The target is a PD-(D/E)XK nuclease-like domain-containing protein from Gammaproteobacteria.

Target sequence: VMNPGWTADYKTARDASERGFLAAAHRFRYYLQAAWYRRLRRELTDDLLPFRIVAQEKTAPYLVSVWEVDPSYLALGEGEMAQAITLYRQCVETGRWPGYSHDIRPLIPPTWAYDDDITEE

Starting minibinder: MKLDLSPEELDELFDAGREHAEEHVDKVKKNGMDNSPEGKLMIDVFRGMKPAFALLKAIKDAAS

Computed backbone of the complex, before any changes:
């Protein structure tokens, strides 16, 4: 890792193209790693550096793309971290873990099962 | 929703993530939440902590 005024993480990827990496970054939530790193750096130092990802394909010719995690994605990650940590702490403290309802619920046909003409698309 | 954690609580959580991320993931799974959206988010959050800590440590070690 170099320290040239930015932080980079190296990822191998099946598809380093714009479409492929964007899909992977959202699916695997790479922005959460970036958000955690930024929070740690803020808490431990005053040095807030851009977070970059170098993605390299696993197969020849090993194409490479370089990304910088946008502030909007960092904000999404921070929000999701807050939600998850708050709920996790509540679950641990109370011993109750939200899931599907404990009540017996009637399995009834939904409205769309009766009338296909309601749906425009 | 904002998270209101003290610096000490953040340090405790970060230490847990550095050494115990999979323990927290296992607790989510053990309590039956791993197939819910909330549980999947918890798992992804905890699993993101360890590589973030590893990267910070590597950078700090290189700067020494």
């Amino acid at each position: 890792v170099m320290n040239p005024g930015w932080t980079a993480d190296y990822k191998t990827a099946r598809d380093a193209s714009e479409r492929g990496f964007l899909a992977a970054a959202h699916r695997f939530r790479y922005y959460l790693q970036a958000a955690w790193y930024r929070r740690l750096r803020r808490e431990l130092t005053d040095d807030l550096l851009p977070f970059r990802i170098v993605a390299q394909e696993k197969t020849a010719p090993y194409l490479v793309s370089v990304w910088e995690v946008d502030p909007s994605y960092l904000a999404l990650g921070e929000g999701e971290m807050a939600q998850a940590i708050t709920l996790y702490r509540q679950c641990v403290e109370t011993g109750r873990w939200p899931g599907y309802s404990h009540d017996i619920r009637p399995l009834i046909p939904p409205t769309w099962a009766y009338d296909d003409d309601i749906t425009e698309e | 929703m904002k998270l209101d954690l003290s610096p000490e609580e953040l340090d405790e959580l970060f230490d847990a993530g550095r050494e115990h991320a999979e323990e927290h993931v296992d607790k989510v799974k053990k309590n039956g939440m791993d197939n819910s959206p909330e549980g999947k988010l918890m798992i992804d959050v905890f699993r993101g902590m360890k590589p973030a800590f590893a990267l910070l440590k590597a950078i700090k070690d290189a700067a020494s």

All structures and outcomes here are predictions from a structural model, and none has been verified by experiment.

## Mutant 1

Q: What do N31->L and L55->I do to the starting binder, our first reference?

A: The mutant ranks worse. In the reference, N31 in helix 1 hydrogen-bonds to target W97, while L55 in helix 2 rests against target T7, Y37 and F51. Leucine cannot make that bond, and isoleucine branches closer to the backbone. Either could matter, but the model cannot place this mutant reliably, so its contacts offer no explanation.

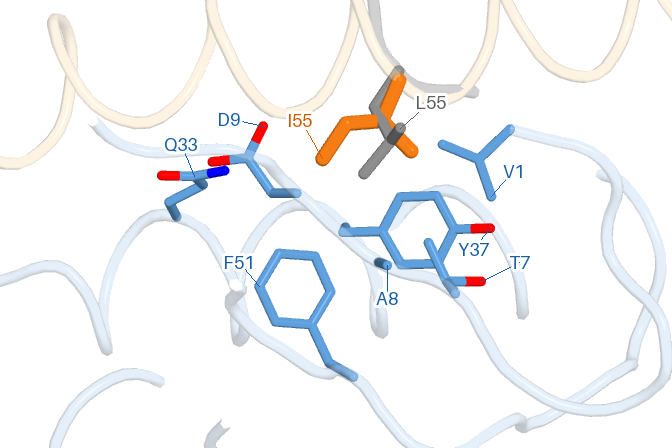
L55->I near target T7, Y37 and F51, with the old side chain gray, the new one orange and target residues blue. The close-ups each come from a single predicted structure, whose polar contacts are dashed; the text goes by what most predictions agree on, which may be fewer bonds.

## Mutant 2

Q: How does L41->W in the binder's helix 2 fare?

A: It is inferior by the score. Tryptophan touches target E80 and A84, just as leucine does. The contacts leave the drop unexplained, though the bulky ring may fit poorly against this target helix.

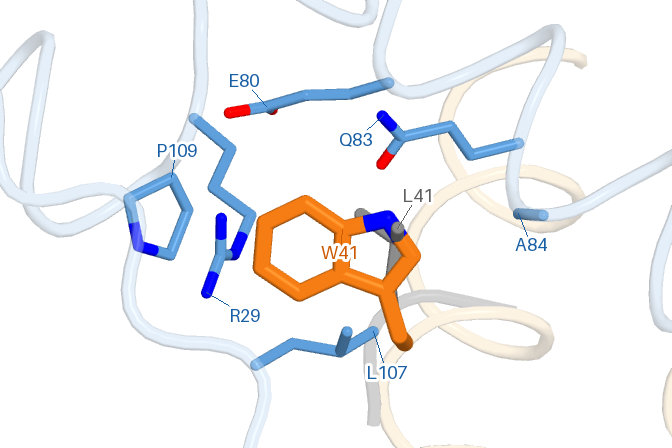
L41->W beside target E80, Q83 and A84.

## Mutant 3

Q: What happens with P7->D and E38->N together?

A: The modelled interaction gets stronger, and this becomes the reference. Binder position 7, in helix 1, has no lasting target contact either way. In helix 2, N38 keeps the glutamate's contact with target L87, adds G99 and hydrogen-bonds to the backbone of P98. Binder S36 and P37 also meet that loop, and L41 reaches target Q83, although L55 leaves target T7. A short, neutral amide plausibly suits the loop's backbone, but neither substitution is tested alone.

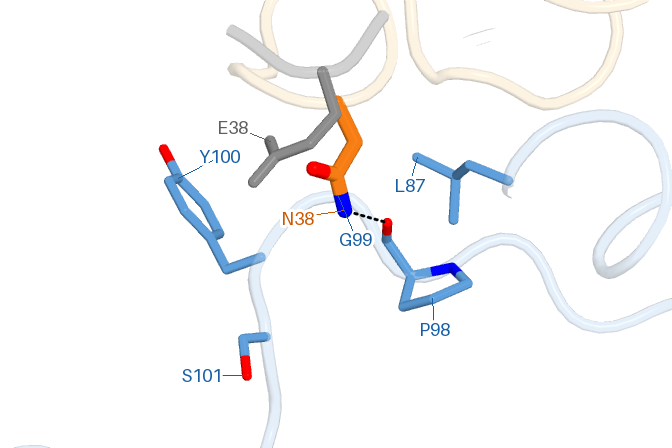
E38->N with target L87, P98, G99 and Y100.

## Mutant 4

Q: And M1->F combined with M42->V?

A: This pair ranks lower. At the binder's N-terminus, phenylalanine adds target T45 to an existing contact with L44. In helix 2, valine retains target A84 and Y88 but loses L87. Binder P37 and N38 also lose their contacts with the target loop, including the new hydrogen bond. Valine may be too short here, though the two effects cannot be separated.

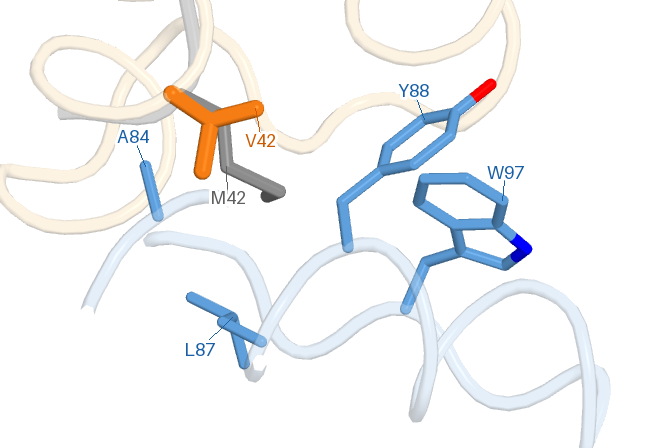
M42->V facing target A84, L87 and Y88.

## Mutant 5

Q: What does I59->Q do near the end of the binder's helix 2?

A: The ranking hardly moves, and the reference stays. Glutamine preserves isoleucine's packing against target Y37 and adds hydrogen bonds to T7, Y37 and R41. Such bonds compete with bonds to water, which may be why they bring no clear gain.

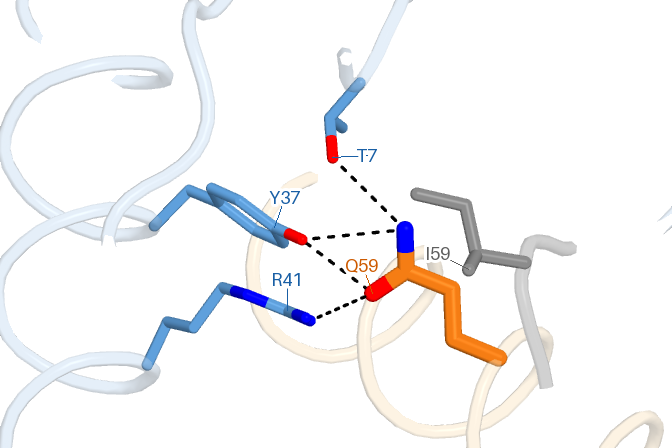
I59->Q among target T7, Y37 and R41.

## Mutant 6

Q: What comes of D44->N and A52->D, both in the binder's helix 2?

A: The mutant ranks far worse. N44 still touches target R29 but gives up the salt bridge. A52 nestles against target W36 and Y37 in the reference, whereas aspartate finds no stable partner. The binder shifts, and its V45 loses both packing and a backbone hydrogen bond to target W36. Burying a charge against aromatic rings is costly, making A52->D the likelier cause.

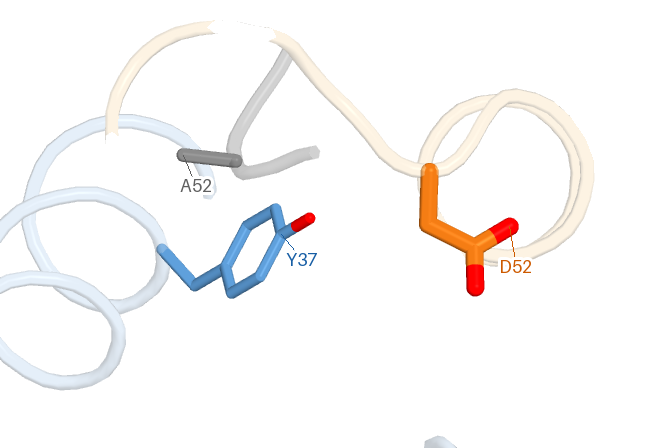
A52->D near target Y37, with the old binder laid onto the new pose.

## Mutant 7

Q: What is the effect of P51->A in the binder's helix 2?

A: It is superior by the score and becomes the reference. Alanine touches target Q33 as proline does, while binder L56 gains target L44 and V45 loses target E80. Proline lacks a backbone NH and strains the middle of a helix, so alanine probably lets this segment settle more comfortably.

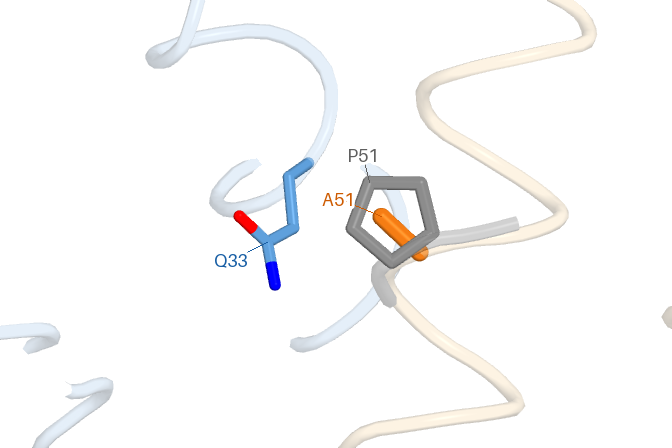
P51->A next to target Q33.

## Mutant 8

Q: How about H24->M in the binder's helix 1?

A: It ranks about level, and is not kept. Histidine packs against target Y88 and hydrogen-bonds to it, while methionine only packs. The bond appears dispensable when a side chain still covers the ring.

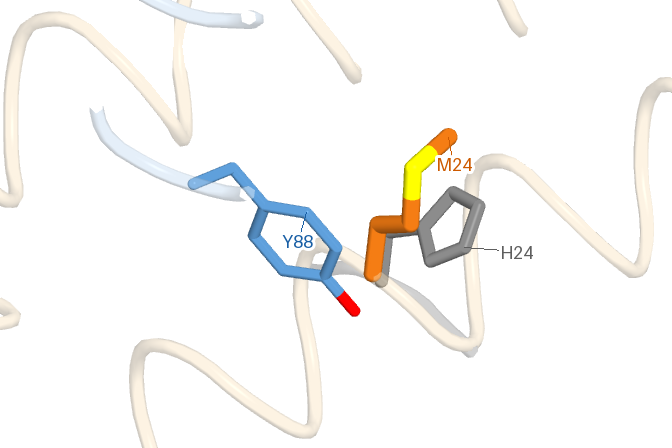
H24->M against target Y88.

## Mutant 9

Q: What if D44->N and I59->Q are combined?

A: The mutant ranks higher and takes over as the reference. Binder N44 touches target R29 without a salt bridge, Q59 packs against target Y37 and hydrogen-bonds to it and T7, and V45 regains target E80.

I59->Q alone made little difference earlier, but that was before P51->A, so the credit cannot be assigned. The salt bridge is evidently expendable, which strengthens the suspicion that A52->D caused the drop in mutant 6.

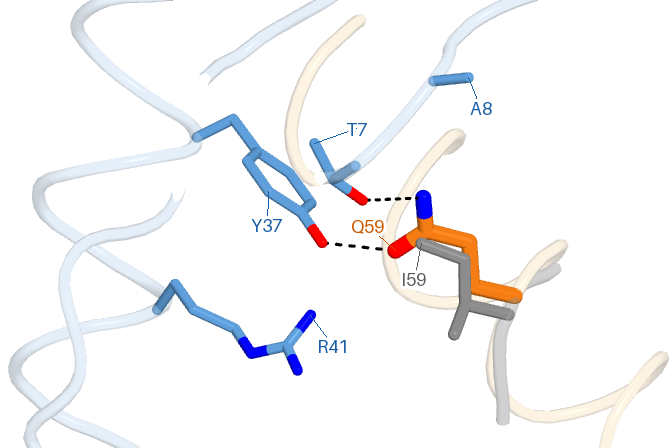
I59->Q with target T7, A8, Y37 and R41.

## Mutant 10

Q: Where do M33->F and V45->I leave the design?

A: The modelled interaction gets weaker. In the binder's loop, phenylalanine keeps target W97 but trades G99 for P98, and nearby binder S36 loses target G99 and Y100. In helix 2, V45 sits among target L32, W36, E80, M81 and A84, and isoleucine exchanges A84 for I85. Either larger side chain could be disturbing a close fit.

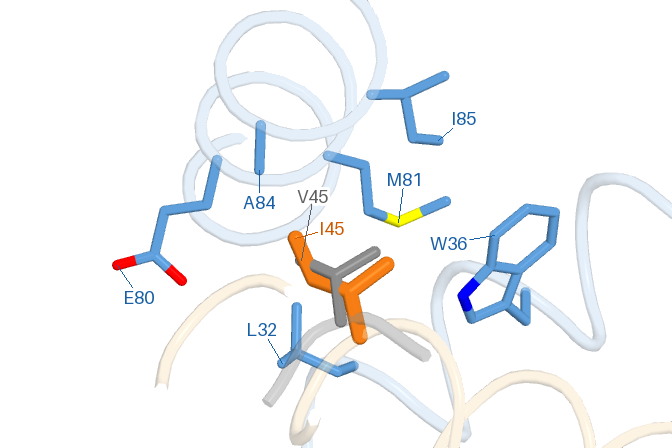
V45->I surrounded by target L32, W36, E80, M81, A84 and I85.

## Mutant 11

Q: What does N31->H do in the binder's helix 1?

A: The ranking is essentially unchanged, so asparagine stays. Histidine reproduces both the packing and the hydrogen bond with target W97, suggesting that either polar side chain can fill this role.

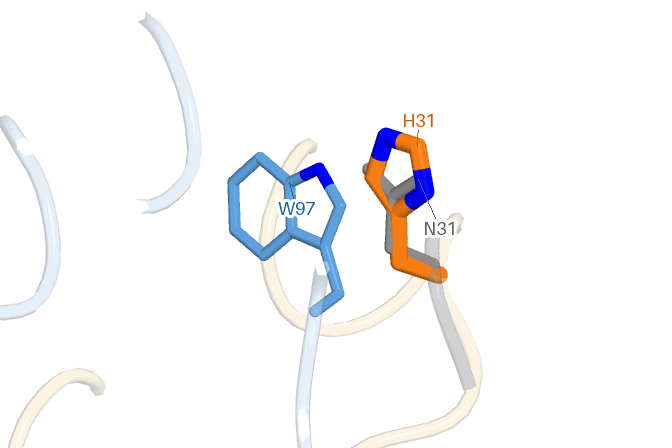
N31->H beside target W97.

## Mutant 12

Q: How do F14->M and F53->M compare with the reference?

A: Together they are inferior by the score. F14 in the binder's helix 1 leans on target L44, which methionine only grazes. In helix 2, M53 maintains the contact with target L40. Binder L10 now reaches target L44, but L3 loses its backbone hydrogen bond to that residue, and Q59 its bond to target T7. The rigid rings may support this end of the interface better than flexible methionines do.

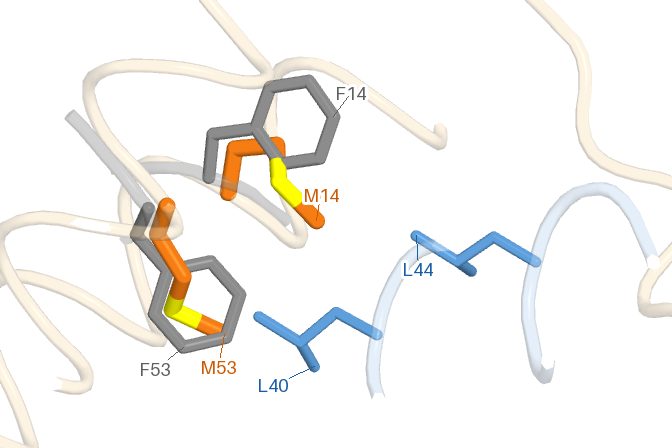
F14->M and F53->M near target L40 and L44.

## Mutant 13

Q: What about H24->L in the binder?

A: It ranks much the same, and the reference stands. Like methionine, leucine lies against target Y88 without a hydrogen bond, again suggesting that packing is enough here.

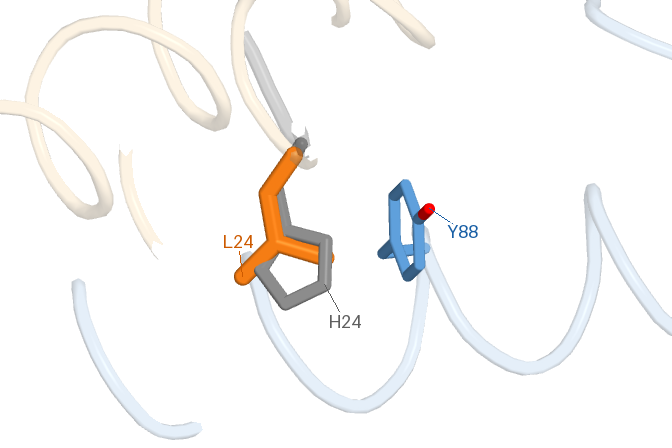
H24->L against target Y88.

## Mutant 14

Q: What follows from K27->Q in the binder's helix 1?

A: The modelled interaction is about as strong as before, and lysine is retained. Both side chains lie against target Y88 and W97, so the positive charge seems to add little.

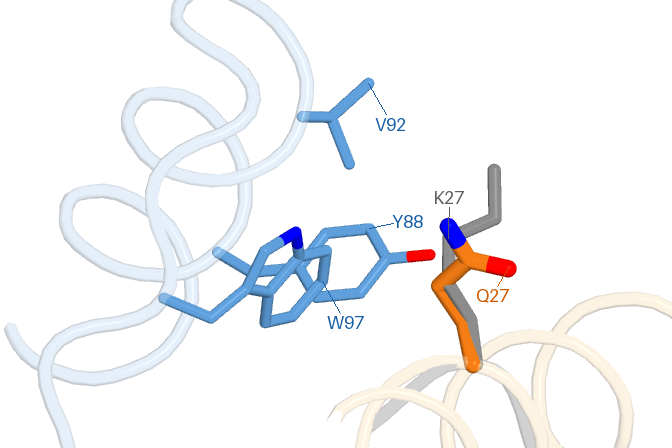
K27->Q near target Y88, V92 and W97.

## Mutant 15

Q: How do H24->N and F46->W fare together?

A: They roughly tie with the reference and are not adopted. Binder N24 preserves the hydrogen bond and packing with target Y88. In helix 2, tryptophan extends phenylalanine's contact with Y88 to target W36 and I85, while binder K27 loses Y88 and S36 loses target Y100. The larger ring appears to fit, but gains and losses may cancel.

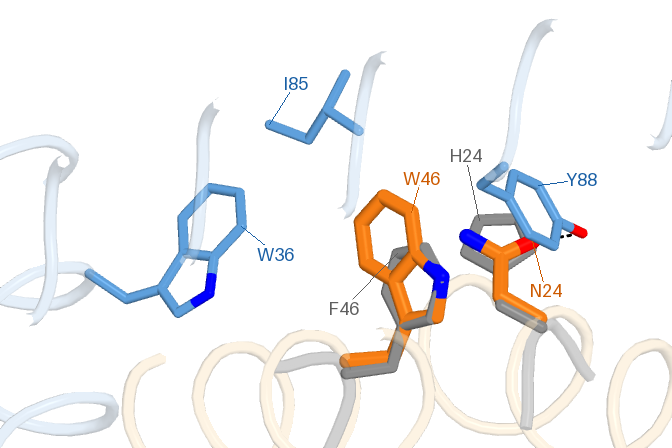
F46->W and H24->N with target W36, I85 and Y88.

## Mutant 16

Q: What does V28->I do in the binder's helix 1?

A: There is no clear change in rank, so valine stays. Both residues touch target Y88, and the extra carbon finds no new partner, while binder K27 slips off that ring.

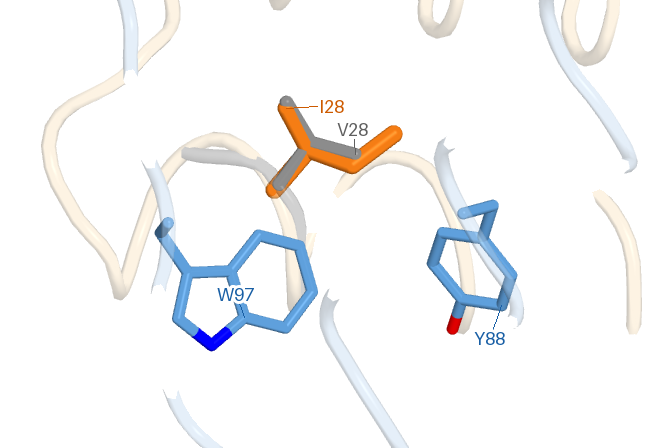
V28->I near target Y88 and W97.

## Mutant 17

Q: What is the result of N35->H with L56->N?

A: The mutant ranks far lower. In the binder's loop, N35 only brushes target Y100, whereas H35 forms a backbone hydrogen bond with it. In helix 2, L56 fits against target Y37, L40 and L44, and asparagine loses L44. Binder L3 also loses its backbone bond to L44, and Q59 its bond to target T7 and packing against Y37. A polar amide in this hydrophobic patch is the probable cause, though it is not tested alone.

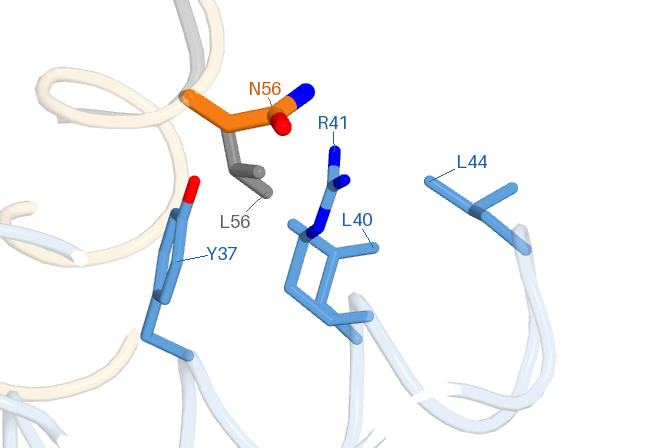
L56->N among target Y37, L40, R41 and L44.

## The resulting design

The best design is mutant 9, carrying P7->D, E38->N, D44->N, P51->A and I59->Q. It ranks far better than the start, and its interface is predicted with confidence.

Final sequence: MKLDLSDEELDELFDAGREHAEEHVDKVKKNGMDNSPNGKLMINVFRGMKAAFALLKAQKDAAS

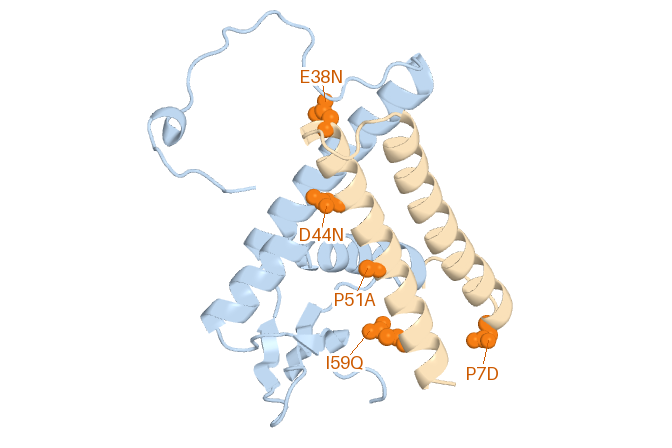
The whole final complex, with the target pale blue, the binder pale orange and side chains that differ from the start as orange spheres.

## What this target wants

The predictions favor a hydrophobic face on the binder's helix 2. L41, M42, V45 and F46 cover the target helix from E80 to Y88, while V45, M49, A52, F53, L55 and L56 cover the one bearing W36, Y37 and L40. Binder F14 and the N-terminal backbone hold target L44. Alanine is preferred over proline at binder position 51.

Around the edges, the model favors neutral polar side chains: binder N38 bonding to the backbone of target P98, asparagine or histidine at 31 for target W97, and Q59 for target T7 and Y37, the last paying off only alongside N44. Binder positions 24, 27 and 28 tolerate several ways of covering target Y88, and no salt bridge to target R29 is needed.

The predictions argue against tryptophan at binder position 41 and, from paired substitutions, most strongly against a charge at 52 or a polar group at 56. More tentatively, they discourage shortening M42, enlarging M33 or V45, and replacing the rings of F14 and F53.